Walking a nanobody across a bacterial thioesterase, one mutation at a time

The target is 1,4-dihydroxy-2-naphthoyl-CoA hydrolase from Chlamydiota, and the chain shown may be only one domain of it. The binder is a nanobody (VHH). Every structure here is a computed model, and the binding outcomes are likewise predictions of interface quality, with no experiment behind them. Residues are numbered sequentially along each chain as shown, not by an antibody scheme.

Target: MVFFIARNKVRMHDTDMAGLLYFARQFRFAHDALEDFVTSEGYNFDQVFHHEKFVFVIVHCEADYYAHLKVGDELKVLLACEHIGETSFTIVYRIYNQDENLVGTVKTVHVTLDTATRKKMTIPDKLRASLNKYREDSSS
Starting nanobody: QVQLQESGGGLVQPGGSLRLSCAASGDISKFIPMGWYRQSPGKQRELVATIDSKGTPLHVYSVKGRFTISRENAKNAWYLQMNSLKPEDTGVYYCHAQYSPYGSSWGQGTQVTVSS

Modelled complex:
């Protein structure tokens, strides 16, 4: 099984009054990793949304929180594709701190939509190939 | 604190194999995650592979199909089977385990040298 690595850092605007990561910001670190992944595969988000025939949208998200994060913590986000369907795909994110401790996870389900019609469409071949590089169950 | 001890490093020719072992001083059944890292000369320590308490392995792309992480709870140990070794795999290999949300340990390291 193979994963994509993205890096991030907890900043002051990510924290609450207690100085700990505001829970919703964990999804932002996951999304930053998704953007880095898509960019590394040759997409530009402006190009995808405004010039490509498709977009992908999140229809489900979930997170688990194992340890607190605070300002200055360095993050390593391991991104893998859990599932690839005809019109949908599922990404799993494992978030590690500077001590290499797993601090949380995120899962998102995406669907591909035709830009003009906004209807579900088959995952484009280029995107499907990129997702298959990082599929968790690639041993099959 | 859990103590970790690596073994199985050494000198090997390109294309050869080594099996690294990490022995823990305590019960590893609940460690999340356990892993192997390496440090090549002049570089930072990098993740090679991890395995969670459910036995789900993850490997970096550069070792796909060549390295396999596994765990053996009965022996409080986990392993890195390294096949088809290349000179770029040379470095000090460290085991790491997270035994609580805030607690983890590193081993002392074992040298792996791949040279003809």
């Amino acid at each position: 099984m193979v994963f994509f690595i993205a890096r991030n850092k907890v900043r002051m605007h990510d924290t609450d009054m207690a100085g700990l990561l505001y829970f919703a910001r964990q999804f932002r670190f996951a999304h930053d990793a998704l953007e880095d992944f898509v960019t590394s595969e040759g997409y530009n988000f402006d190009q995808v949304f405004h010039h490509e025939k498709f977009v992908f949208v999140i229809v489900h998200c979930e997170a688990d929180y194992y340890a607190h994060l605070k300002v200055g913590d360095e993050l390593k986000v391991l991104l893998a594709c859990e599932h690839i369907g005809e019109t949908s795909f599922t990404i799993v994110y494992r978030i590690y701190n500077q001590d290499e401790n797993l601090v949380g996870t995120v899962k998102t389900v995406h669907v591909t939509l035709d830009t003009a019609t906004r209807k579900k469409m088959t995952i484009p071949d280029k995107l499907r190939a990129s997702l298959n590089k990082y599929r968790e169950d690639s041993s099959s | 604190q859990v103590q970790l001890q690596e073994s199985g490093g050494g000198l090997v020719q390109p294309g050869g194999s080594l099996r690294l072992s990490c022995a823990a001083s305590g019960d590893i059944s609940k460690f999340i995650p356990m892993g192997w890292y390496r440090q090549s000369p002049g570089k930072q320590r990098e993740l090679v592979a991890t395995i969670d308490s459910k036995g789900t392995p993850l490997h970096v792309y550069s070792v796909k199909g060549r390295f396999t992480i596994s765990r053996e709870n009965a022996k409080n140990a986990w392993y890195l089977q390294m096949n088809s070794l290349k000179p770029e795999d040379t470095g000090v290999y460290y085991c790491h385990a997270q035994y609580s949300p805030y607690g983890s340990s590193w081993g002392q390291g074992t040298q792996v040298t791949v040279s003809s």

The starting design sat on the target mostly through its second and third binding loops (CDR2 and CDR3), with help from the framework. On one side, the binder's Leu47, Thr56, Leu58, Val60, Tyr61 and Lys64 lay against the target's first strand, Met1 to Phe3, and the neighbouring Leu78 and Arg94. His59 joined in with a backbone-to-backbone hydrogen bond to Met1. On the other side, Tyr37, His96, Gln98, Ser104 and Trp106 met the target loop Glu100-Asn101-Leu102, while Tyr102 reached Ala67 and His68. Pro33, in CDR1, rested on the target's Tyr96. Each variant below was built on the current lead, meaning the best design up to that point.

1. The first variant was Leu58→His, in CDR2. Leu58 lay against the target's Met1, Phe3 and the side chain of Arg94, a largely greasy patch. Against the current lead, Leu58→His was predicted to lose on binding, and by a wide margin, so the starting design stayed in place. The model gave no trustworthy placement for the variant, so there were no new contacts to read. A likely reason is that histidine is more polar than leucine and suits that patch less well.

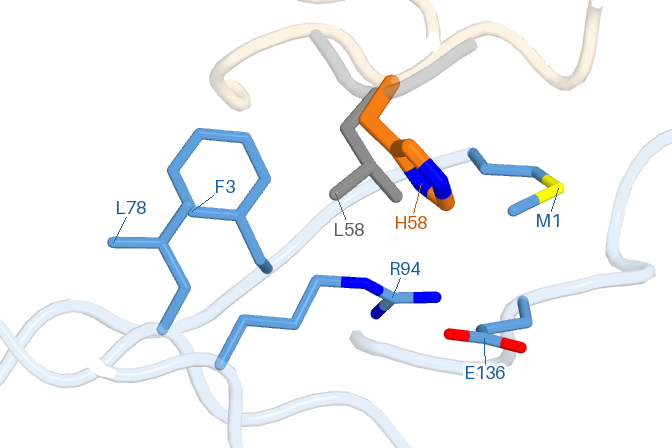
Close-up of Leu58→His laid onto the earlier design's pose, with the old side chain in gray, the new one in orange and the target's Met1, Phe3, Leu78, Arg94 and Glu136 in blue. Each close-up shows one of several predicted models, with close polar atoms joined by dashes; the description keeps to bonds found in a majority of the models.

2. Next came His96→Phe, at the start of CDR3. His96 packed against the target's Glu100, an acidic residue. Relative to the current lead, predicted binding deteriorated severely, and the mutation was dropped. Again the model could not place the complex with any confidence. Phenylalanine is nonpolar and cannot carry a positive charge, which probably makes it a poor neighbour for a glutamate.

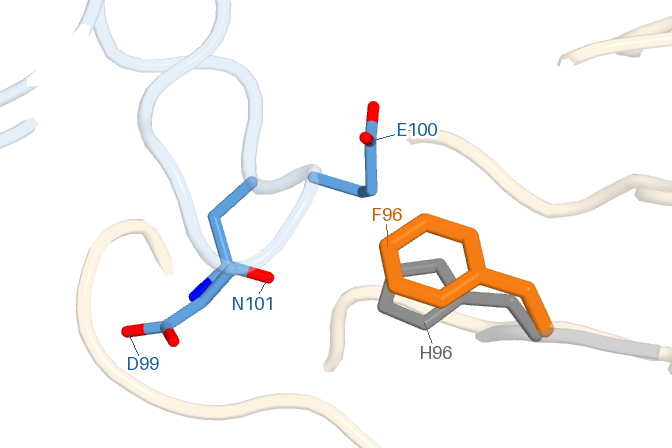
Close-up of His96→Phe laid onto the earlier design's pose, with the target's Asp99, Glu100 and Asn101 drawn.

3. The third variant was Pro33→Ile, in CDR1, where the proline rested on the ring of the target's Tyr96. This one was expected to associate less readily than the current lead, a plain loss rather than a collapse, and Pro33 was kept. No reliable pose came out, so the contacts could not say why. Isoleucine is also nonpolar, so lost greasiness is an unlikely cause; the loss of proline's rigidity may matter, but that is a guess.

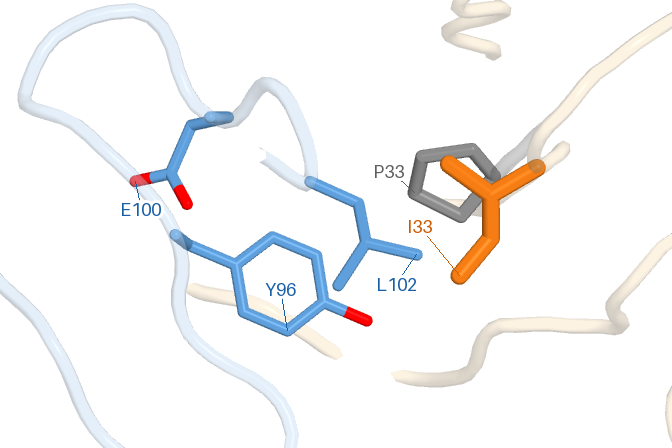
Close-up of Pro33→Ile, with the target's Tyr96, Glu100 and Leu102 drawn.

4. Then Pro57→Arg, in CDR2, right beside Leu58. Pro57 sat at the rim and made only marginal contact with the target's Met1. It seems that this mutation, placed in the current lead, was favorable to binding: the prediction was plainly better, and Pro57→Arg became part of the new lead. Yet Arg57 touched Met1 no more than the proline had. The contacts do not explain the gain.

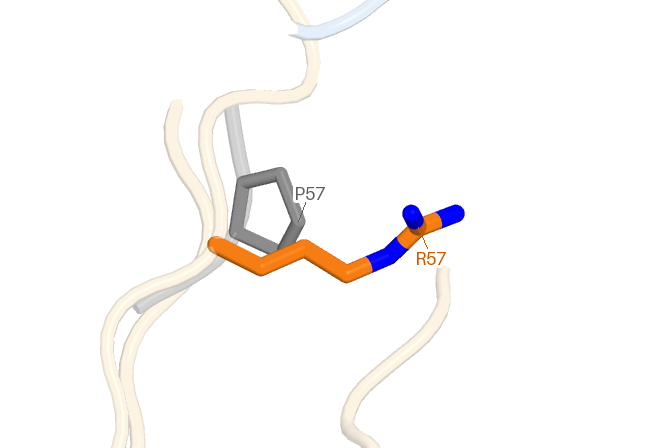
Close-up of Pro57→Arg, where no target residue is close enough to be drawn.

5. His96→Phe was then tried again, this time with Arg57 in the background. In this lead, His96 not only packed on Glu100 but also had its side chain hydrogen-bonded to the backbone of the target's Asp99. Against the current lead, the mutation was once more predicted to lose heavily, and it was not kept. There was still no dependable pose. Phenylalanine's side chain cannot form that hydrogen bond, which fits the result.

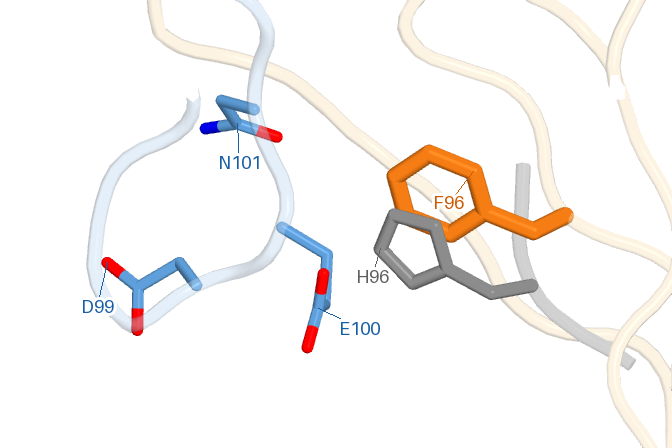
Close-up of His96→Phe in the lead carrying Arg57, with the target's Asp99, Glu100 and Asn101 drawn.

6. Thr50→Tyr followed, at the start of CDR2. Thr50 is small and only grazed the target's Tyr96. Relative to the current lead, predicted binding deteriorated by a large amount, so the threonine stayed. The variant's placement was too uncertain to give contacts. The likely problem is size: tyrosine is far bulkier than threonine, and this position may have little room to spare.

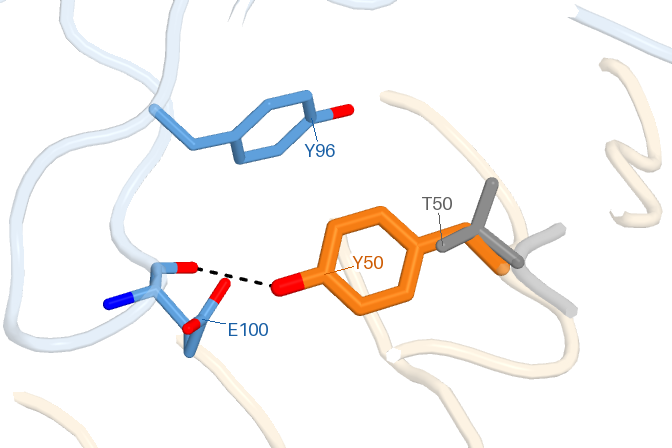
Close-up of Thr50→Tyr, with the target's Tyr96 and Glu100 drawn.

7. The next variant returned to position 58 with Leu58→Trp. The leucine still covered the target's Met1, Phe3 and Arg94. This variant was predicted to associate far more readily than the current lead, and it became the new one. Trp58 kept all three contacts and added Leu78, Ala80, Val92 and Tyr93. Elsewhere, the binder's Asp52 formed a salt bridge with Arg94, and the backbones of Arg57 and Tyr61 hydrogen-bonded to those of Met1 and Phe3. The large, mostly nonpolar tryptophan probably covers more of this greasy patch than leucine could.

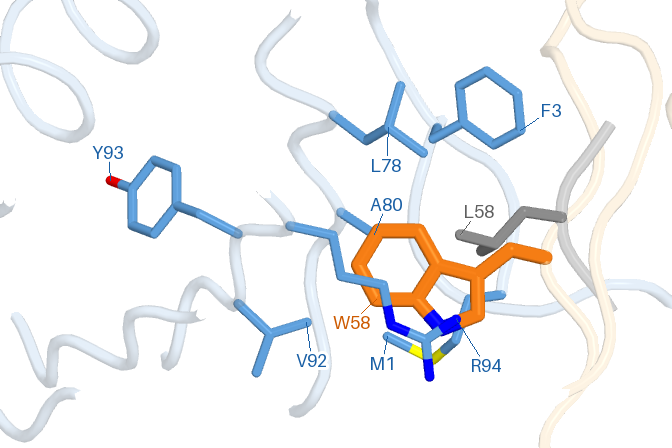
Close-up of Leu58→Trp, with the target's Met1, Phe3, Leu78, Ala80, Val92, Tyr93 and Arg94 drawn.

8. His96→Asn came next. In the current lead, His96 packed against Glu100. It seems that this mutation was strongly unfavorable to binding, so the histidine remained. No confident placement emerged here either. Asparagine is polar, so polarity alone was apparently not enough; it is also shorter than histidine and, unlike it, cannot become positively charged beside the glutamate.

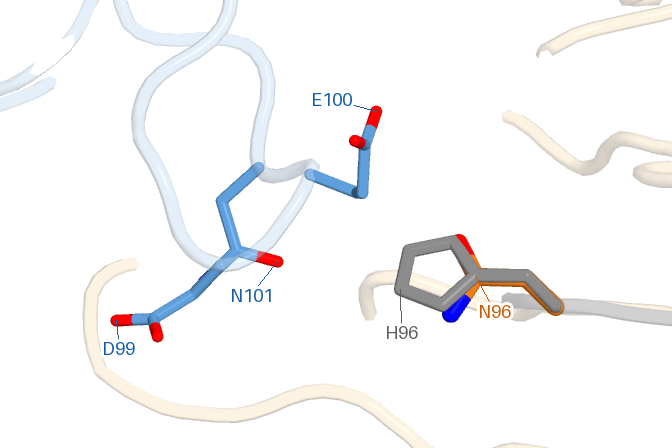
Close-up of His96→Asn laid onto the earlier design's pose, with the target's Asp99, Glu100 and Asn101 drawn.

9. His59→Ile tested the CDR2 residue after Trp58. His59 held the target's Met1 and Phe3 through backbone-to-backbone hydrogen bonds. Against the current lead, the variant was predicted to tie, and the lead was left as it was. Ile59 kept both hydrogen bonds, although the binder's Lys64 lost one to the backbone of the target's Asn132. Since residue 59 works through its backbone, a change of side chain would be expected to matter little.

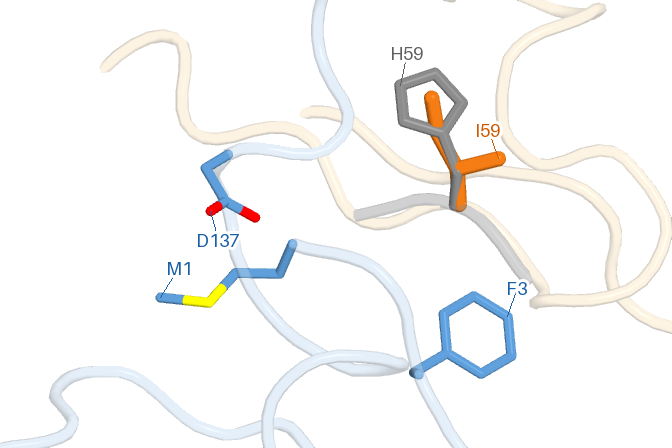
Close-up of His59→Ile, with the target's Met1, Phe3 and Asp137 drawn.

10. Ser104→Arg was made near the end of CDR3, where Ser104 hydrogen-bonded to the target's Asn101. Relative to the current lead, predicted binding deteriorated, and the serine was retained. On paper the new contacts looked richer: Arg104 packed on Asp99 and Asn101 and formed a salt bridge with Asp99. The serine's hydrogen bond to Asn101 was gone, however, and the salt bridge apparently did not make up for the change.

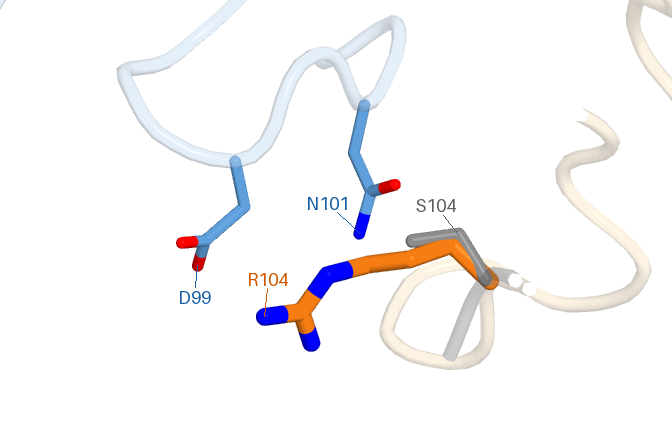
Close-up of Ser104→Arg, with the target's Asp99 and Asn101 drawn.

11. Asp52→Arg was the next mutation, in CDR2. Asp52 formed a salt bridge with the target's Arg94. This variant was predicted to associate far less readily than the current lead, and it was rejected. The model found no pose worth trusting. The charge argument is simple: the swap removes the salt bridge and sets one positive side chain near another, which should repel it.

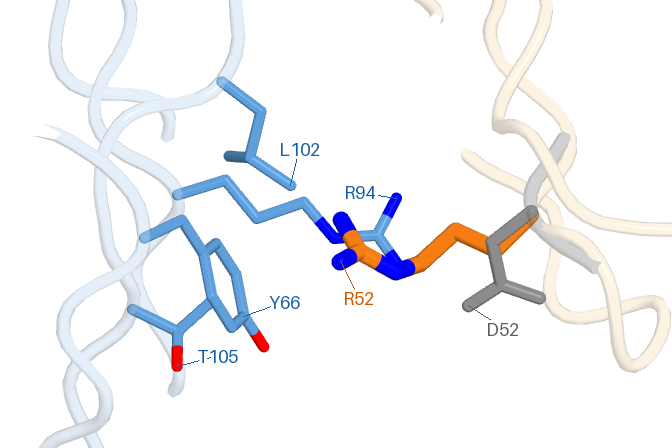
Close-up of Asp52→Arg laid onto the earlier design's pose, with the target's Tyr66, Arg94, Leu102 and Thr105 drawn.

12. Asp52→Asn was a gentler change at the same place, close to aspartate in size but without its charge. The residue being replaced was again the salt-bridge partner of Arg94. It seems that this mutation, too, was highly unfavorable to binding, and Asp52 stayed. There was no reliable pose to inspect. Because asparagine brings no repulsion, losing the negative charge is probably damaging by itself.

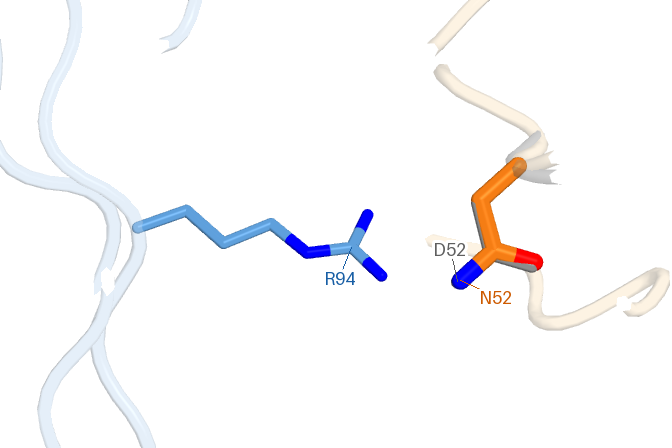
Close-up of Asp52→Asn laid onto the earlier design's pose, with the target's Arg94 drawn.

13. Thr50→Asn revisited the start of CDR2, where Thr50 just brushed the target's Arg94 and Tyr96. Against the current lead, the variant was predicted to lose on binding, though less badly than a collapse, and it was not carried forward. Asn50 did gain a hydrogen bond to Tyr96, so the contacts alone do not explain the loss. Asparagine is somewhat larger than threonine, so a tight fit remains possible.

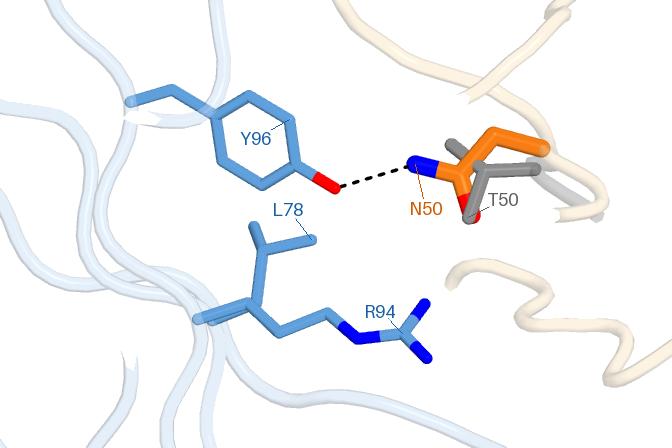
Close-up of Thr50→Asn, with the target's Leu78, Arg94 and Tyr96 drawn.

14. His96→Lys put another side chain opposite Glu100, which the histidine packed against. Relative to the current lead, predicted binding improved plainly, and Lys96 joined the new lead. It still packed on Glu100, while its side chain hydrogen-bonded to the backbones of Asp99 and Glu100 and to Asn101. A long, positively charged side chain probably suits this acidic, polar loop.

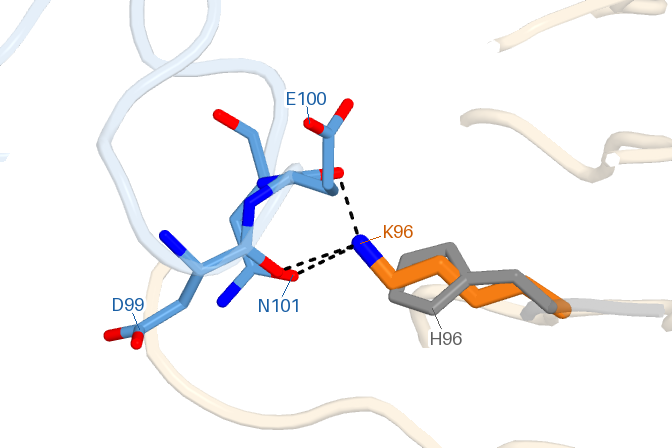
Close-up of His96→Lys, with the target's Asp99, Glu100 and Asn101 drawn.

15. Gly103→Val changed a CDR3 residue that made only slight contact with the target's Asn101. This variant was expected to associate about as readily as the current lead, so the lead was not replaced. Val103 touched Asn101 just as lightly. With so little contact before or after, a neutral result is unsurprising.

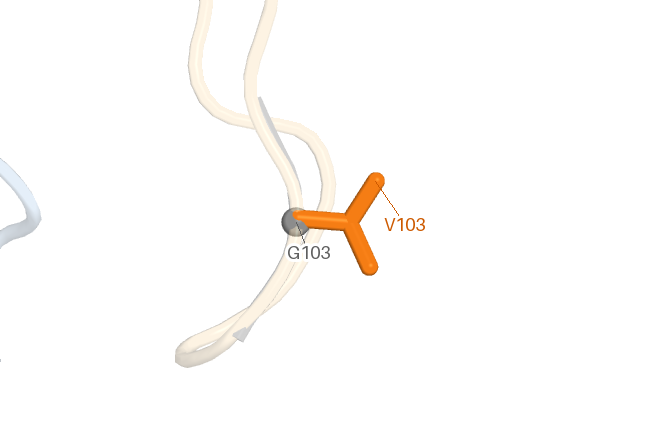
Close-up of Gly103→Val, where no target residue is close enough to be drawn.

The best design overall was therefore the starting nanobody with Pro57→Arg + Leu58→Trp + His96→Lys, predicted to bind far better than the start.

Final nanobody: QVQLQESGGGLVQPGGSLRLSCAASGDISKFIPMGWYRQSPGKQRELVATIDSKGTRWHVYSVKGRFTISRENAKNAWYLQMNSLKPEDTGVYYCKAQYSPYGSSWGQGTQVTVSS

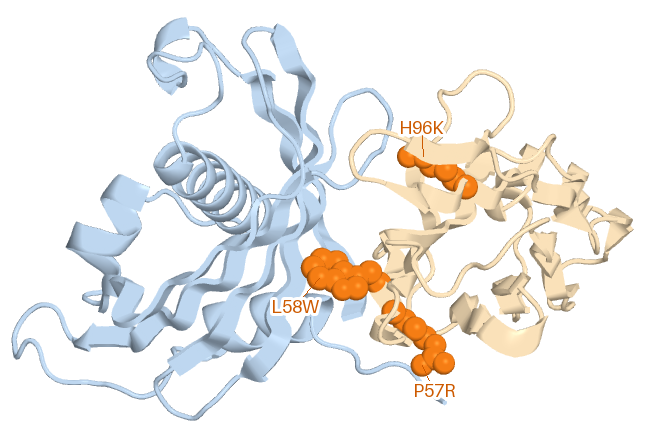
The whole final complex, with the target in pale blue, the binder in pale orange and the side chains that differ from the start as orange spheres.

What does this target want from a binder? The predictions favor a large, nonpolar aromatic at position 58, over the patch formed by Met1, Phe3, Leu78, Ala80, Val92 and Arg94. Tryptophan did much better than leucine there, and histidine much worse. Beside it, position 52 should keep its negative charge for Arg94, since both the neutral and the positive replacement were predicted to fail badly.

At position 96, facing Asp99, Glu100 and Asn101, the predictions favor lysine. Histidine was tolerated, but phenylalanine and asparagine were not. More positive charge on that loop is not automatically better, though, because arginine at 104 lost despite its salt bridge. The small serine is the safer choice there.

Keep threonine at 50, where both larger replacements lost, and proline at 33, where isoleucine did, though the reason there is unclear. Arginine at 57 was favored for reasons the contacts do not show. Positions 59 and 103 accepted the one change tried at each, so they look like places to adjust other properties, provided the backbone pairing of residue 59 with Met1 and Phe3 survives.